Side-chain edits in a minibinder against 2-C-methyl-D-erythritol 2,4-cyclodiphosphate synthase

The surface covered by the binder was a largely hydrophobic sheet of strands, bordered by loops and charged side chains, on 2-C-methyl-D-erythritol 2,4-cyclodiphosphate synthase from Actinomycetota. The 80-residue binder lay against it with two helices and their connecting loop. All structures were modelled, and every verdict on binding was a prediction from those models, not a measurement.

Target sequence: MRVGLGVDAHRLEPGVPLVLGLIAFEHPTGLAGHSDGDVVAHAVCDALLAASGGPDIGVLFPSGADEWKGVTGAAMITHVLEWMAGEGAEPVNVHAVIVCESPRIGPHRDAMQEALTRALGAPVSVHATTTDQMGFTGRGEGISCQAVALVEMGG

Starting binder: SDDDDDDDDLRRRRRRRLRLEELVEELLEQAPEKFQKIFERFNDDDDDDDGGGGGGFDAEDLEFMFAQVEQLLQAVLEAA

In silico complex, binder last:
Amino acid sequence: MRVGLGVDAHRLEPGVPLVLGLIAFEHPTGLAGHSDGDVVAHAVCDALLAASGGPDIGVLFPSGADEWKGVTGAAMITHVLEWMAGEGAEPVNVHAVIVCESPRIGPHRDAMQEALTRALGAPVSVHATTTDQMGFTGRGEGISCQAVALVEMGG
Amino acid sequence: SDDDDDDDDLRRRRRRRLRLEELVEELLEQAPEKFQKIFERFNDDDDDDDGGGGGGFDAEDLEFMFAQVEQLLQAVLEAA
């Protein structure tokens, strides 16, 4: 078994749609980026690639490449799983923490876990927390996510 | 003293500690590059380049993120 750390953070911008862990939220701000801004899905992908000895997520999904513009978190997970399968790597589970002042994640946590688990084909657990108004997330400037993945490398 | 019992307990605690420490170190070796990328993303777009440390990603953010790593590892191992 191997372990990998995934990390992502995006700045919140007015009028941008908000997607977290494959779930769309009604919120006045959303996460900016070249993809759909799903910081949870990105952290999960980053953790999986790190655990399986894969390339950095930015190498696999170059921000300047038109083919990945607007890519959804679910599509990214599918692509990472295809890469992992080619290497004989299989996800065991993932645990993620979202650092998010607003919106509240709790009411959506179960749906988020179910969507991520379905997309991954392995259990994904999600926890949400705040920093007690400290740092960029506490100031409402952005949302961050950290994930740790366990991956089983085939022989 | 009670070396016989202590030897077995010490050996088990040492092996568990070494395994956990190796996994934590593996994750912490990954962390600097990943955190640096986030730091650069937040500071590249900032118009506050001389605001006395306001805005952006700082040392408190880093401490919080490192504190999460061990908890996340523990949760993943317990669920596996």

Each round edited the parent, the best design so far, and only edits that improved on it were carried forward. Below, edited residues belong to the binder and their contact partners to the target.

1. R41W+E60L+D61H changed Arg41 in the first helix, which formed a salt bridge with Asp8 and a hydrogen bond to the Ala9 backbone. In the second helix, Glu60 grazed Met134 and Asp61 hydrogen-bonded to the Phe136 backbone. The variant was predicted to bind worse. Trp41 packed on Ala9 and His10, Leu60 on Met134, and His61 on Thr131, Phe136 and Thr137. This packing perhaps failed to repay the lost polar bonds.

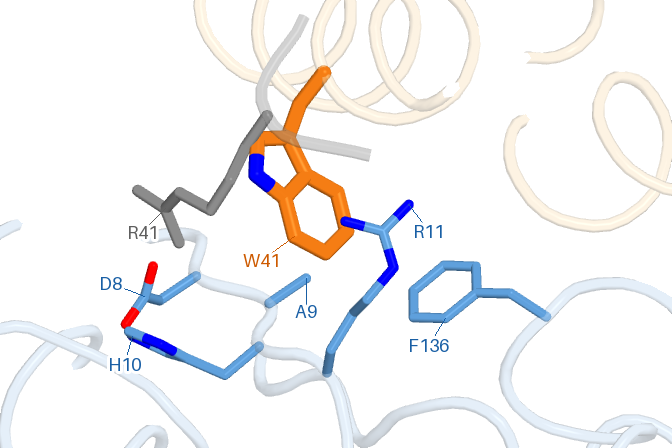
R41W near target Asp8, Ala9 and His10, with the old side chain gray, the new one orange and target residues blue. Only one of the repeated predictions is pictured each time, with dashes for its possible hydrogen bonds; the text follows the consensus of the predictions, so the two can differ.

2. A31V+F57Y+F64N altered Ala31, which brushed Leu5, the loop's Phe57, which lay on Phe136, and Phe64, which rested on Val99, Thr129 and Thr131. This yielded a binder expected to grip less firmly than the parent. No reliable pose emerged, so contacts could not explain the loss.

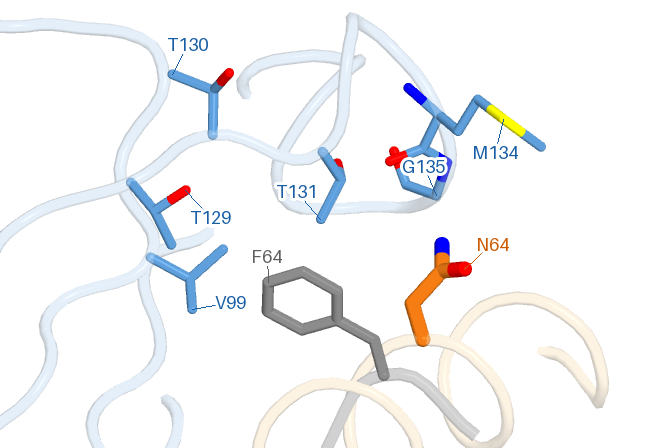
F64N beside target Val99, Thr129 and Thr131.

3. A31W enlarged the alanine at the edge of Leu5. The variant behaved in the model as the parent's equivalent. Trp31 packed against Leu5, but the binder's Val69 lost that residue and its Gln68 lost Val97, suggesting an even trade.

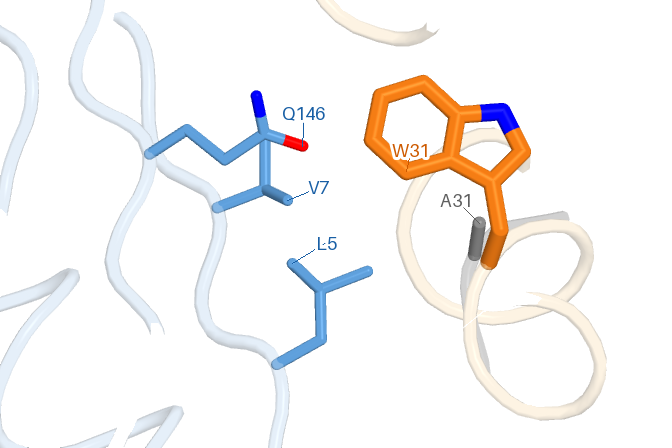
A31W with target Leu5, Val7 and Gln146.

4. R41H replaced the arginine bonded to Asp8 and Ala9. Predicted affinity stayed level. His41 made no lasting contact, so those bonds appeared dispensable, and their loss alone was an unlikely explanation for round 1.

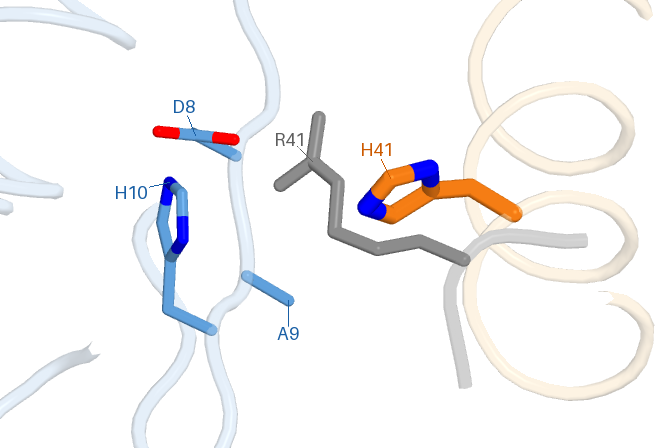
R41H with target Asp8, Ala9 and His10.

5. F57K+M65F+A79R changed Phe57 on Phe136, Met65, which packed on Gln146 and made a backbone hydrogen bond with it, and Ala79, which skimmed Asn93. With these edits, binding was expected to stay about the same. Lys57 disengaged, Phe65 kept only the packing, and Arg79 reached Ser125. The edits may have been individually mild or may have offset one another.

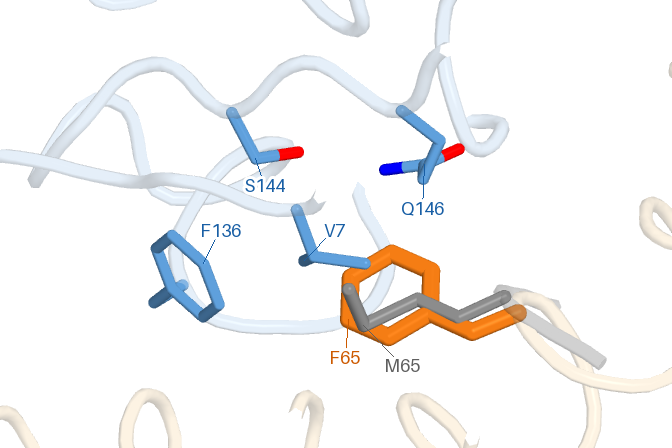
M65F near target Val7, Phe136, Ser144 and Gln146.

6. E26R+F42Y+F64L altered Glu26, which paired with Arg2 and packed on Val3, and Phe64 on the Val99 patch. Phe42 had covered Ala9, His10, Arg11 and Phe136, with a backbone hydrogen bond to Arg11. Computed affinity came out behind the parent's. The pose shifted, Arg26 lost contact, and Tyr42 and Leu64 only grazed the target. Repulsion from Arg2 was one plausible cause.

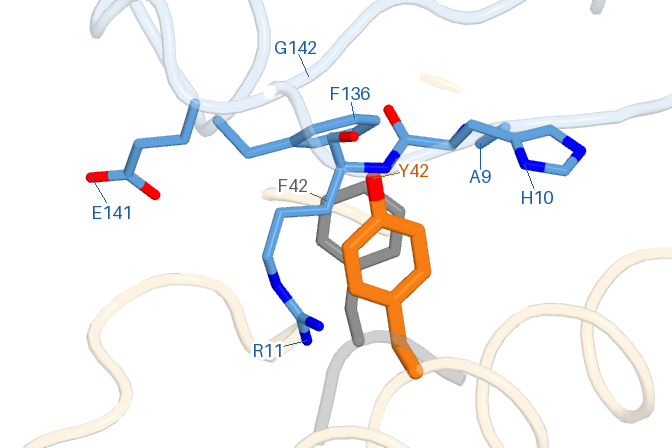
F42Y with target Ala9, His10, Arg11 and Phe136.

7. K34M+F42I+A80V changed Phe42, the terminal Ala80 near Val92, Asn93 and Leu150, and Lys34. That lysine bridged to Asp46, bonded to the Leu5 backbone and packed on Leu5 and Val7. The modelled interface bound worse. No dependable pose was found, leaving the lost charge and lost ring as unseparated suspects.

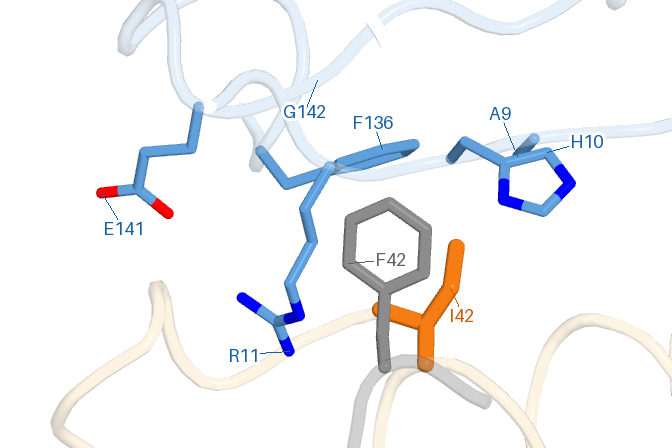
F42I near target Ala9, His10, Arg11 and Phe136.

8. D61S+A75L+L77N edited three second-helix residues: Asp61, bonded to the Phe136 backbone, Ala75 on His95, and Leu77 on Leu150. The resulting binder was predicted to grip less firmly. Ser61 touched Phe136 without the hydrogen bond, Leu75 stayed on His95, and Asn77 left Leu150. Either lost interaction could have mattered.

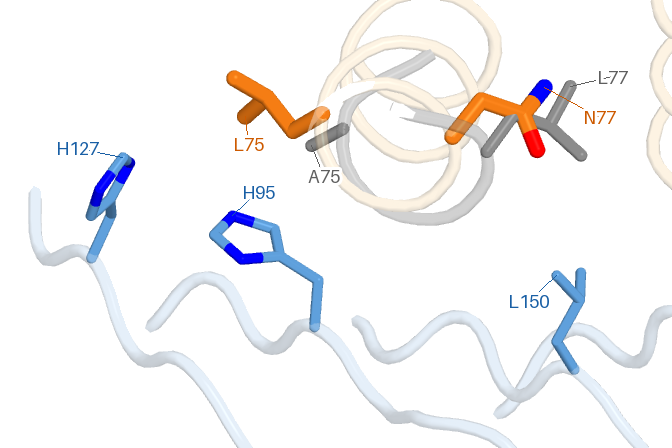
A75L and L77N with target His95, His127 and Leu150.

9. E26L+F35S+G56Q replaced Glu26 at Arg2 and Val3, Phe35 on Val7, and the loop's Gly56, which made a backbone hydrogen bond with Arg139. The variant behaved in the model as a compromised binder. Leu26 and Ser35 held no stable contacts, and Gln56 merely brushed the target. Three attachments had weakened together, so none could be singled out.

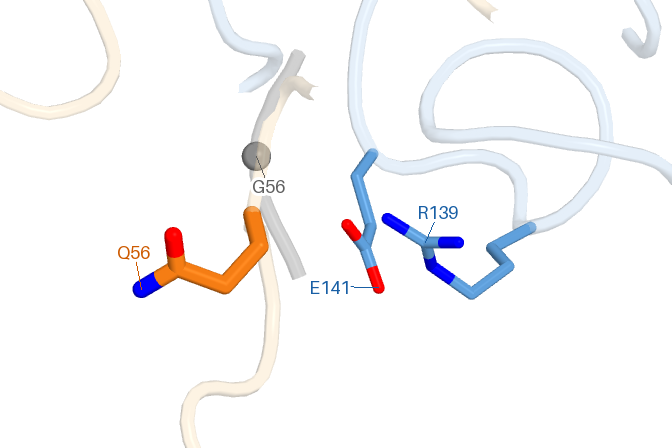
G56Q beside target Arg139 and Glu141.

10. F57M exchanged the loop's ring on Phe136 for a flexible thioether side chain. Predicted affinity rose, and the variant became the parent. Met57 still packed on Phe136, while the binder's Met65 lost its hydrogen bond with Gln146. Methionine may have fitted more easily, but the contacts did not explain the gain.

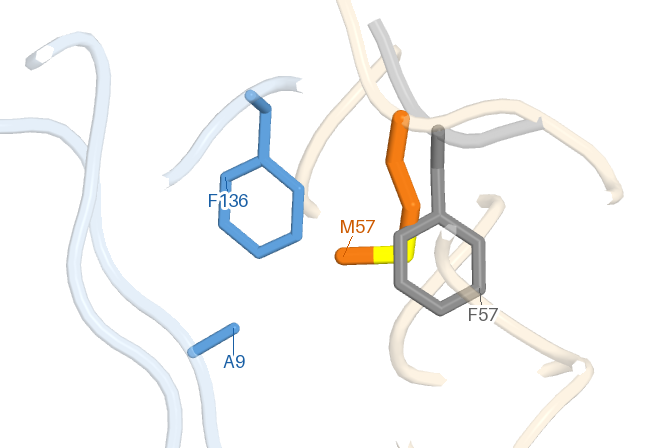
F57M with target Ala9 and Phe136.

11. F42Y added a hydroxyl to the ring that now touched Glu141 and Gly142 as well as Ala9, His10, Arg11 and Phe136. Binding was expected to remain about the same. Tyr42 lost the first two contacts but kept the rest and the backbone bond to Arg11. Either ring seemed acceptable, pointing to the other edits in round 6.

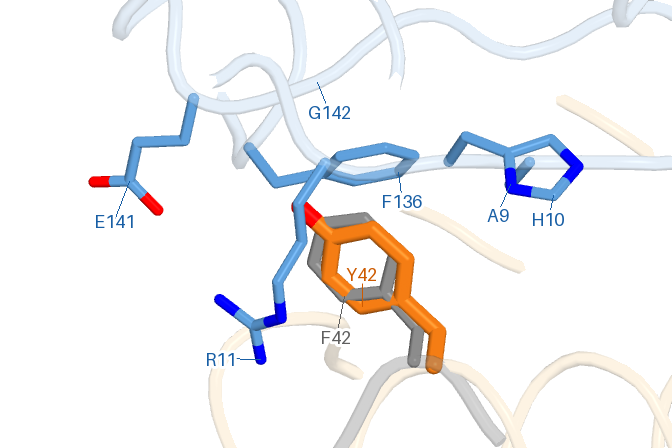
F42Y among target Ala9, His10, Arg11, Phe136, Glu141 and Gly142.

12. E26K+F64Y+A80L changed Glu26 at Arg2 and Val3, Phe64 on Val99, Thr129 and Thr131, and the lightly engaged Ala80. Computed affinity came out far behind the parent's. Without a trustworthy pose, the contacts offered no explanation.

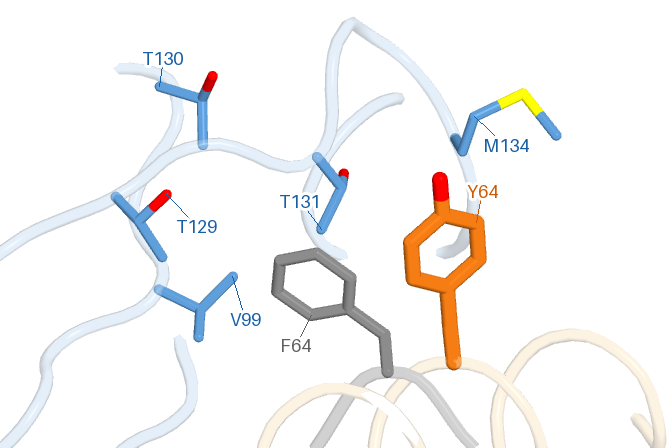
F64Y near target Val99, Thr129 and Thr131.

13. E26K alone reversed the charge paired with Arg2. The interface was predicted to bind far worse. Lys26 found no partner and the pose shifted, costing the binder's Gln30 its bond to Val3 and its Gly56 the bond to Arg139. The salt bridge probably helped position the whole binder, and this edit could have sufficed to spoil round 12.

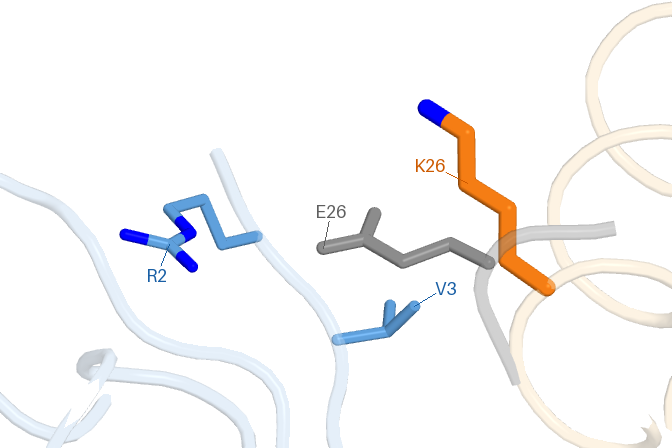
E26K beside target Arg2 and Val3.

14. Q30L removed a first-helix amide that hydrogen-bonded to the backbone of Val3 and Leu5. This yielded a binder with a weaker predicted grip. Leu30 made no persistent contact, and the binder's Glu26 and Leu77 lost their packing on Val3 and Leu150. The exposed strand backbone apparently needed a polar partner, which leucine could not supply.

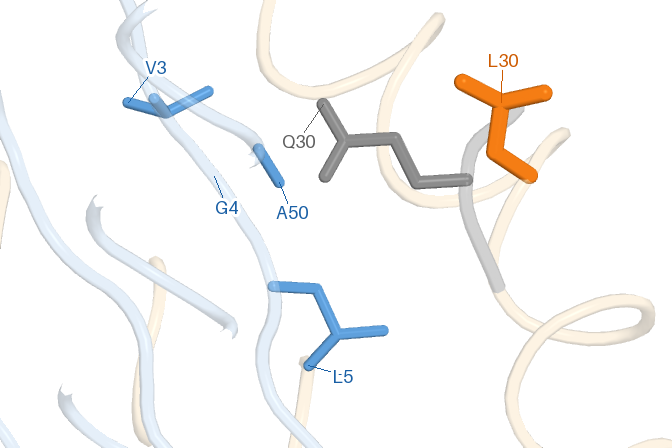
Q30L with target Val3, Gly4 and Leu5.

15. V69T+L72A+A80V changed Val69 on Leu5, the peripheral Ala80, and Leu72, which spanned His95, Ala96, Val97, Gln146, Ala147 and Val148. The variant behaved in the model as an improved binder and became the parent. Thr69 stayed on Leu5, Ala72 touched only His95 and Val148, and Val80 remained peripheral. In the first helix, Leu23 gained Arg2, Phe35 gained Gln146, and Glu26 bonded to the Val3 backbone. Less bulk at 72 may have let the helices settle, although no edit was tested separately.

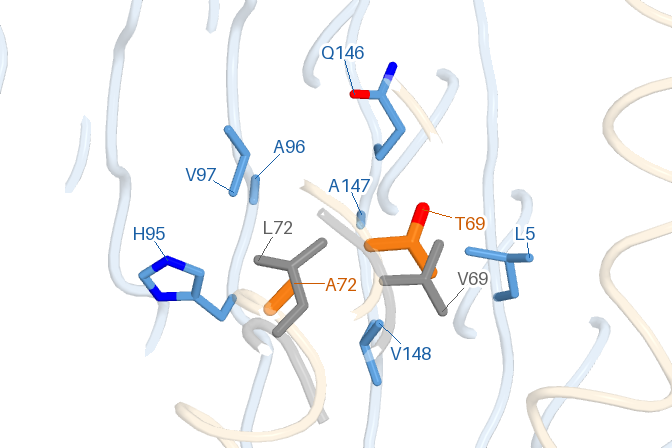
L72A and V69T over target Leu5, His95, Val97, Gln146 and Val148.

16. I38L+G55S+Q68N altered Ile38 on Val7, Asp8 and Ala9, the loop's Gly55, which skirted Arg139 and Glu141, and Gln68 on Val97. Predicted affinity held level. Leu38 and Asn68 kept their packing, Asn68 bonded to Gln146, and Ser55 made a backbone hydrogen bond with Glu141. These gains were perhaps cancelled as the binder's Phe64 slipped off Val99 and Thr129.

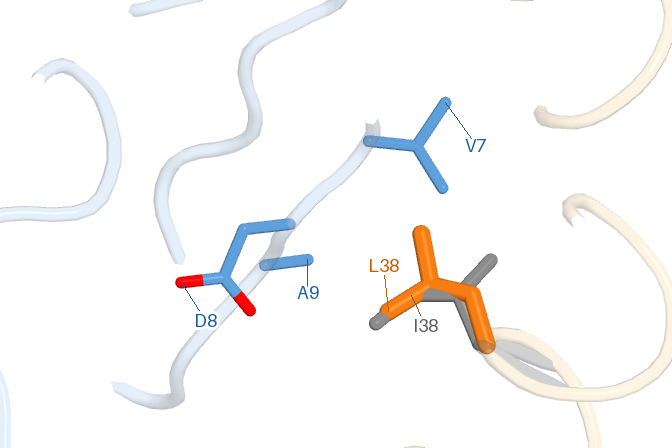
I38L with target Val7, Asp8 and Ala9.

17. R11E reversed the charge of the binder's own Arg11, an early first-helix residue with no regular target contact. Binding was expected to stay much the same. Glu11 was equally uninvolved, presumably too distant for its charge to matter.

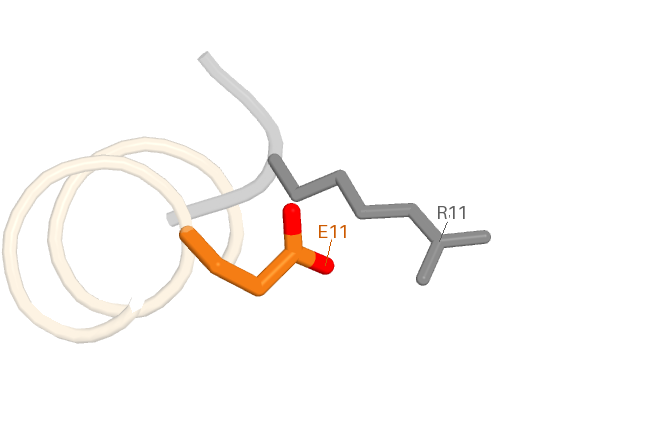
R11E, with no target residue close enough to be drawn.

18. G55S alone added a small side chain at the fringe of Arg139 and Glu141. Computed affinity came out even with the parent's. Ser55 only brushed both residues, so the hydrogen bond of round 16 seemed to depend on context.

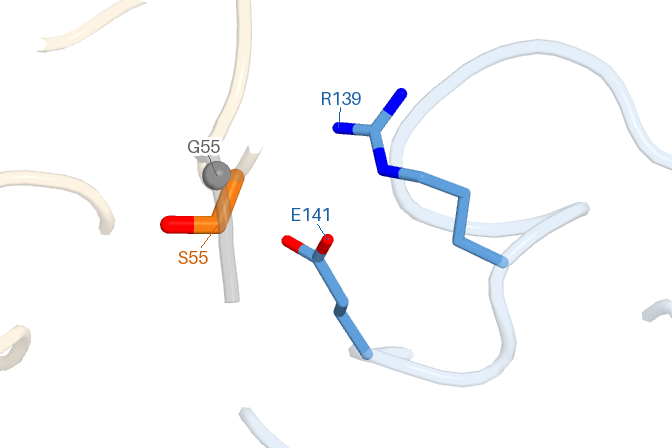
G55S beside target Arg139 and Glu141.

19. Q68W+Q71H+V76Q changed Gln68 on Val97, Gln71 at the edge of His127, and Val76. That valine nestled among Asn93, Val94, His95, Val148 and Leu150, with a backbone hydrogen bond to Asn93. The modelled interface bound far worse. Trp68 reached Val99, Thr129 and Gln146, His71 made no firm contact, and Gln76 bonded to Asn93 but lost Val94 and Leu150. The binder's Glu26 also lost its bridge to Arg2. Added bulk or misplaced polarity may have unseated the helices.

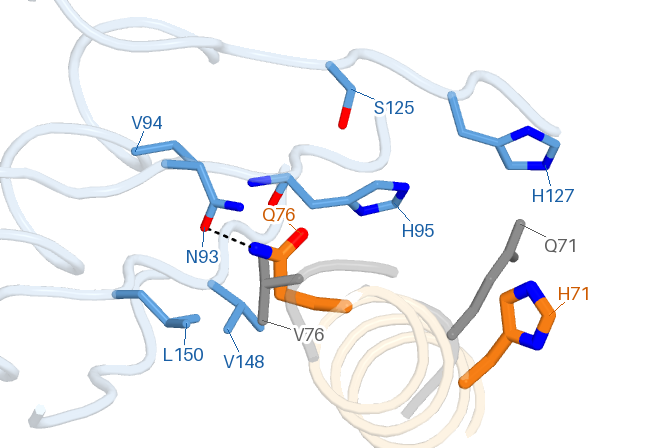
V76Q and Q71H near target Asn93, Val94, His95, His127, Val148 and Leu150.

The best design was that of round 15, carrying F57M+V69T+L72A+A80V. It was predicted to bind far better than the starting binder, with a confidently modelled interface.

Final binder: SDDDDDDDDLRRRRRRRLRLEELVEELLEQAPEKFQKIFERFNDDDDDDDGGGGGGMDAEDLEFMFAQTEQALQAVLEAV

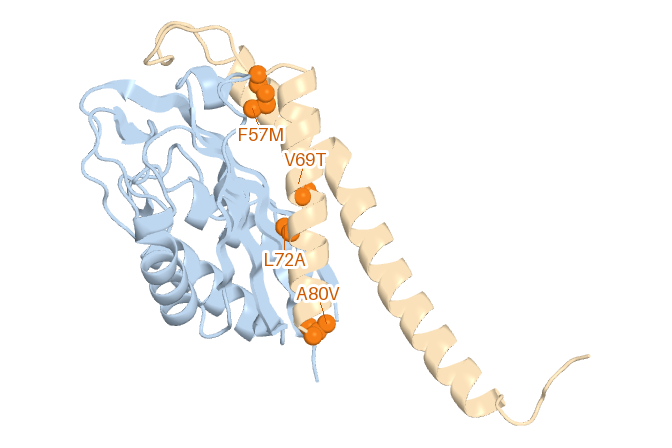
The final complex, with the target pale blue, the binder pale orange and side chains that differ from the start as orange spheres.

The predictions most clearly favored two polar anchors on the binder: acidic Glu26 facing the target's Arg2, and the Gln30 amide facing the backbone of its Val3 and Leu5. They also favored methionine over phenylalanine at binder position 57, against the target's Phe136, and the combination of Thr69, a small Ala72 and Val80 along the sheet.

The rest of the modelled interface rested on the binder's hydrophobic Leu23, Leu27, Phe35, Ile38, Phe64, Val76 and Leu77, an aromatic ring at 42, salt bridges from Lys34 and Lys37, and hydrogen bonds from Gly56 and Asp61. Evidence for keeping these came only from contacts or combined edits. Binder positions 11, 31, 41 and 55 tolerated the single edits tried. The predictions argued against a positive charge at 26 and a nonpolar residue at 30 and, less certainly, against polar replacements at 35, 64, 76 and 77.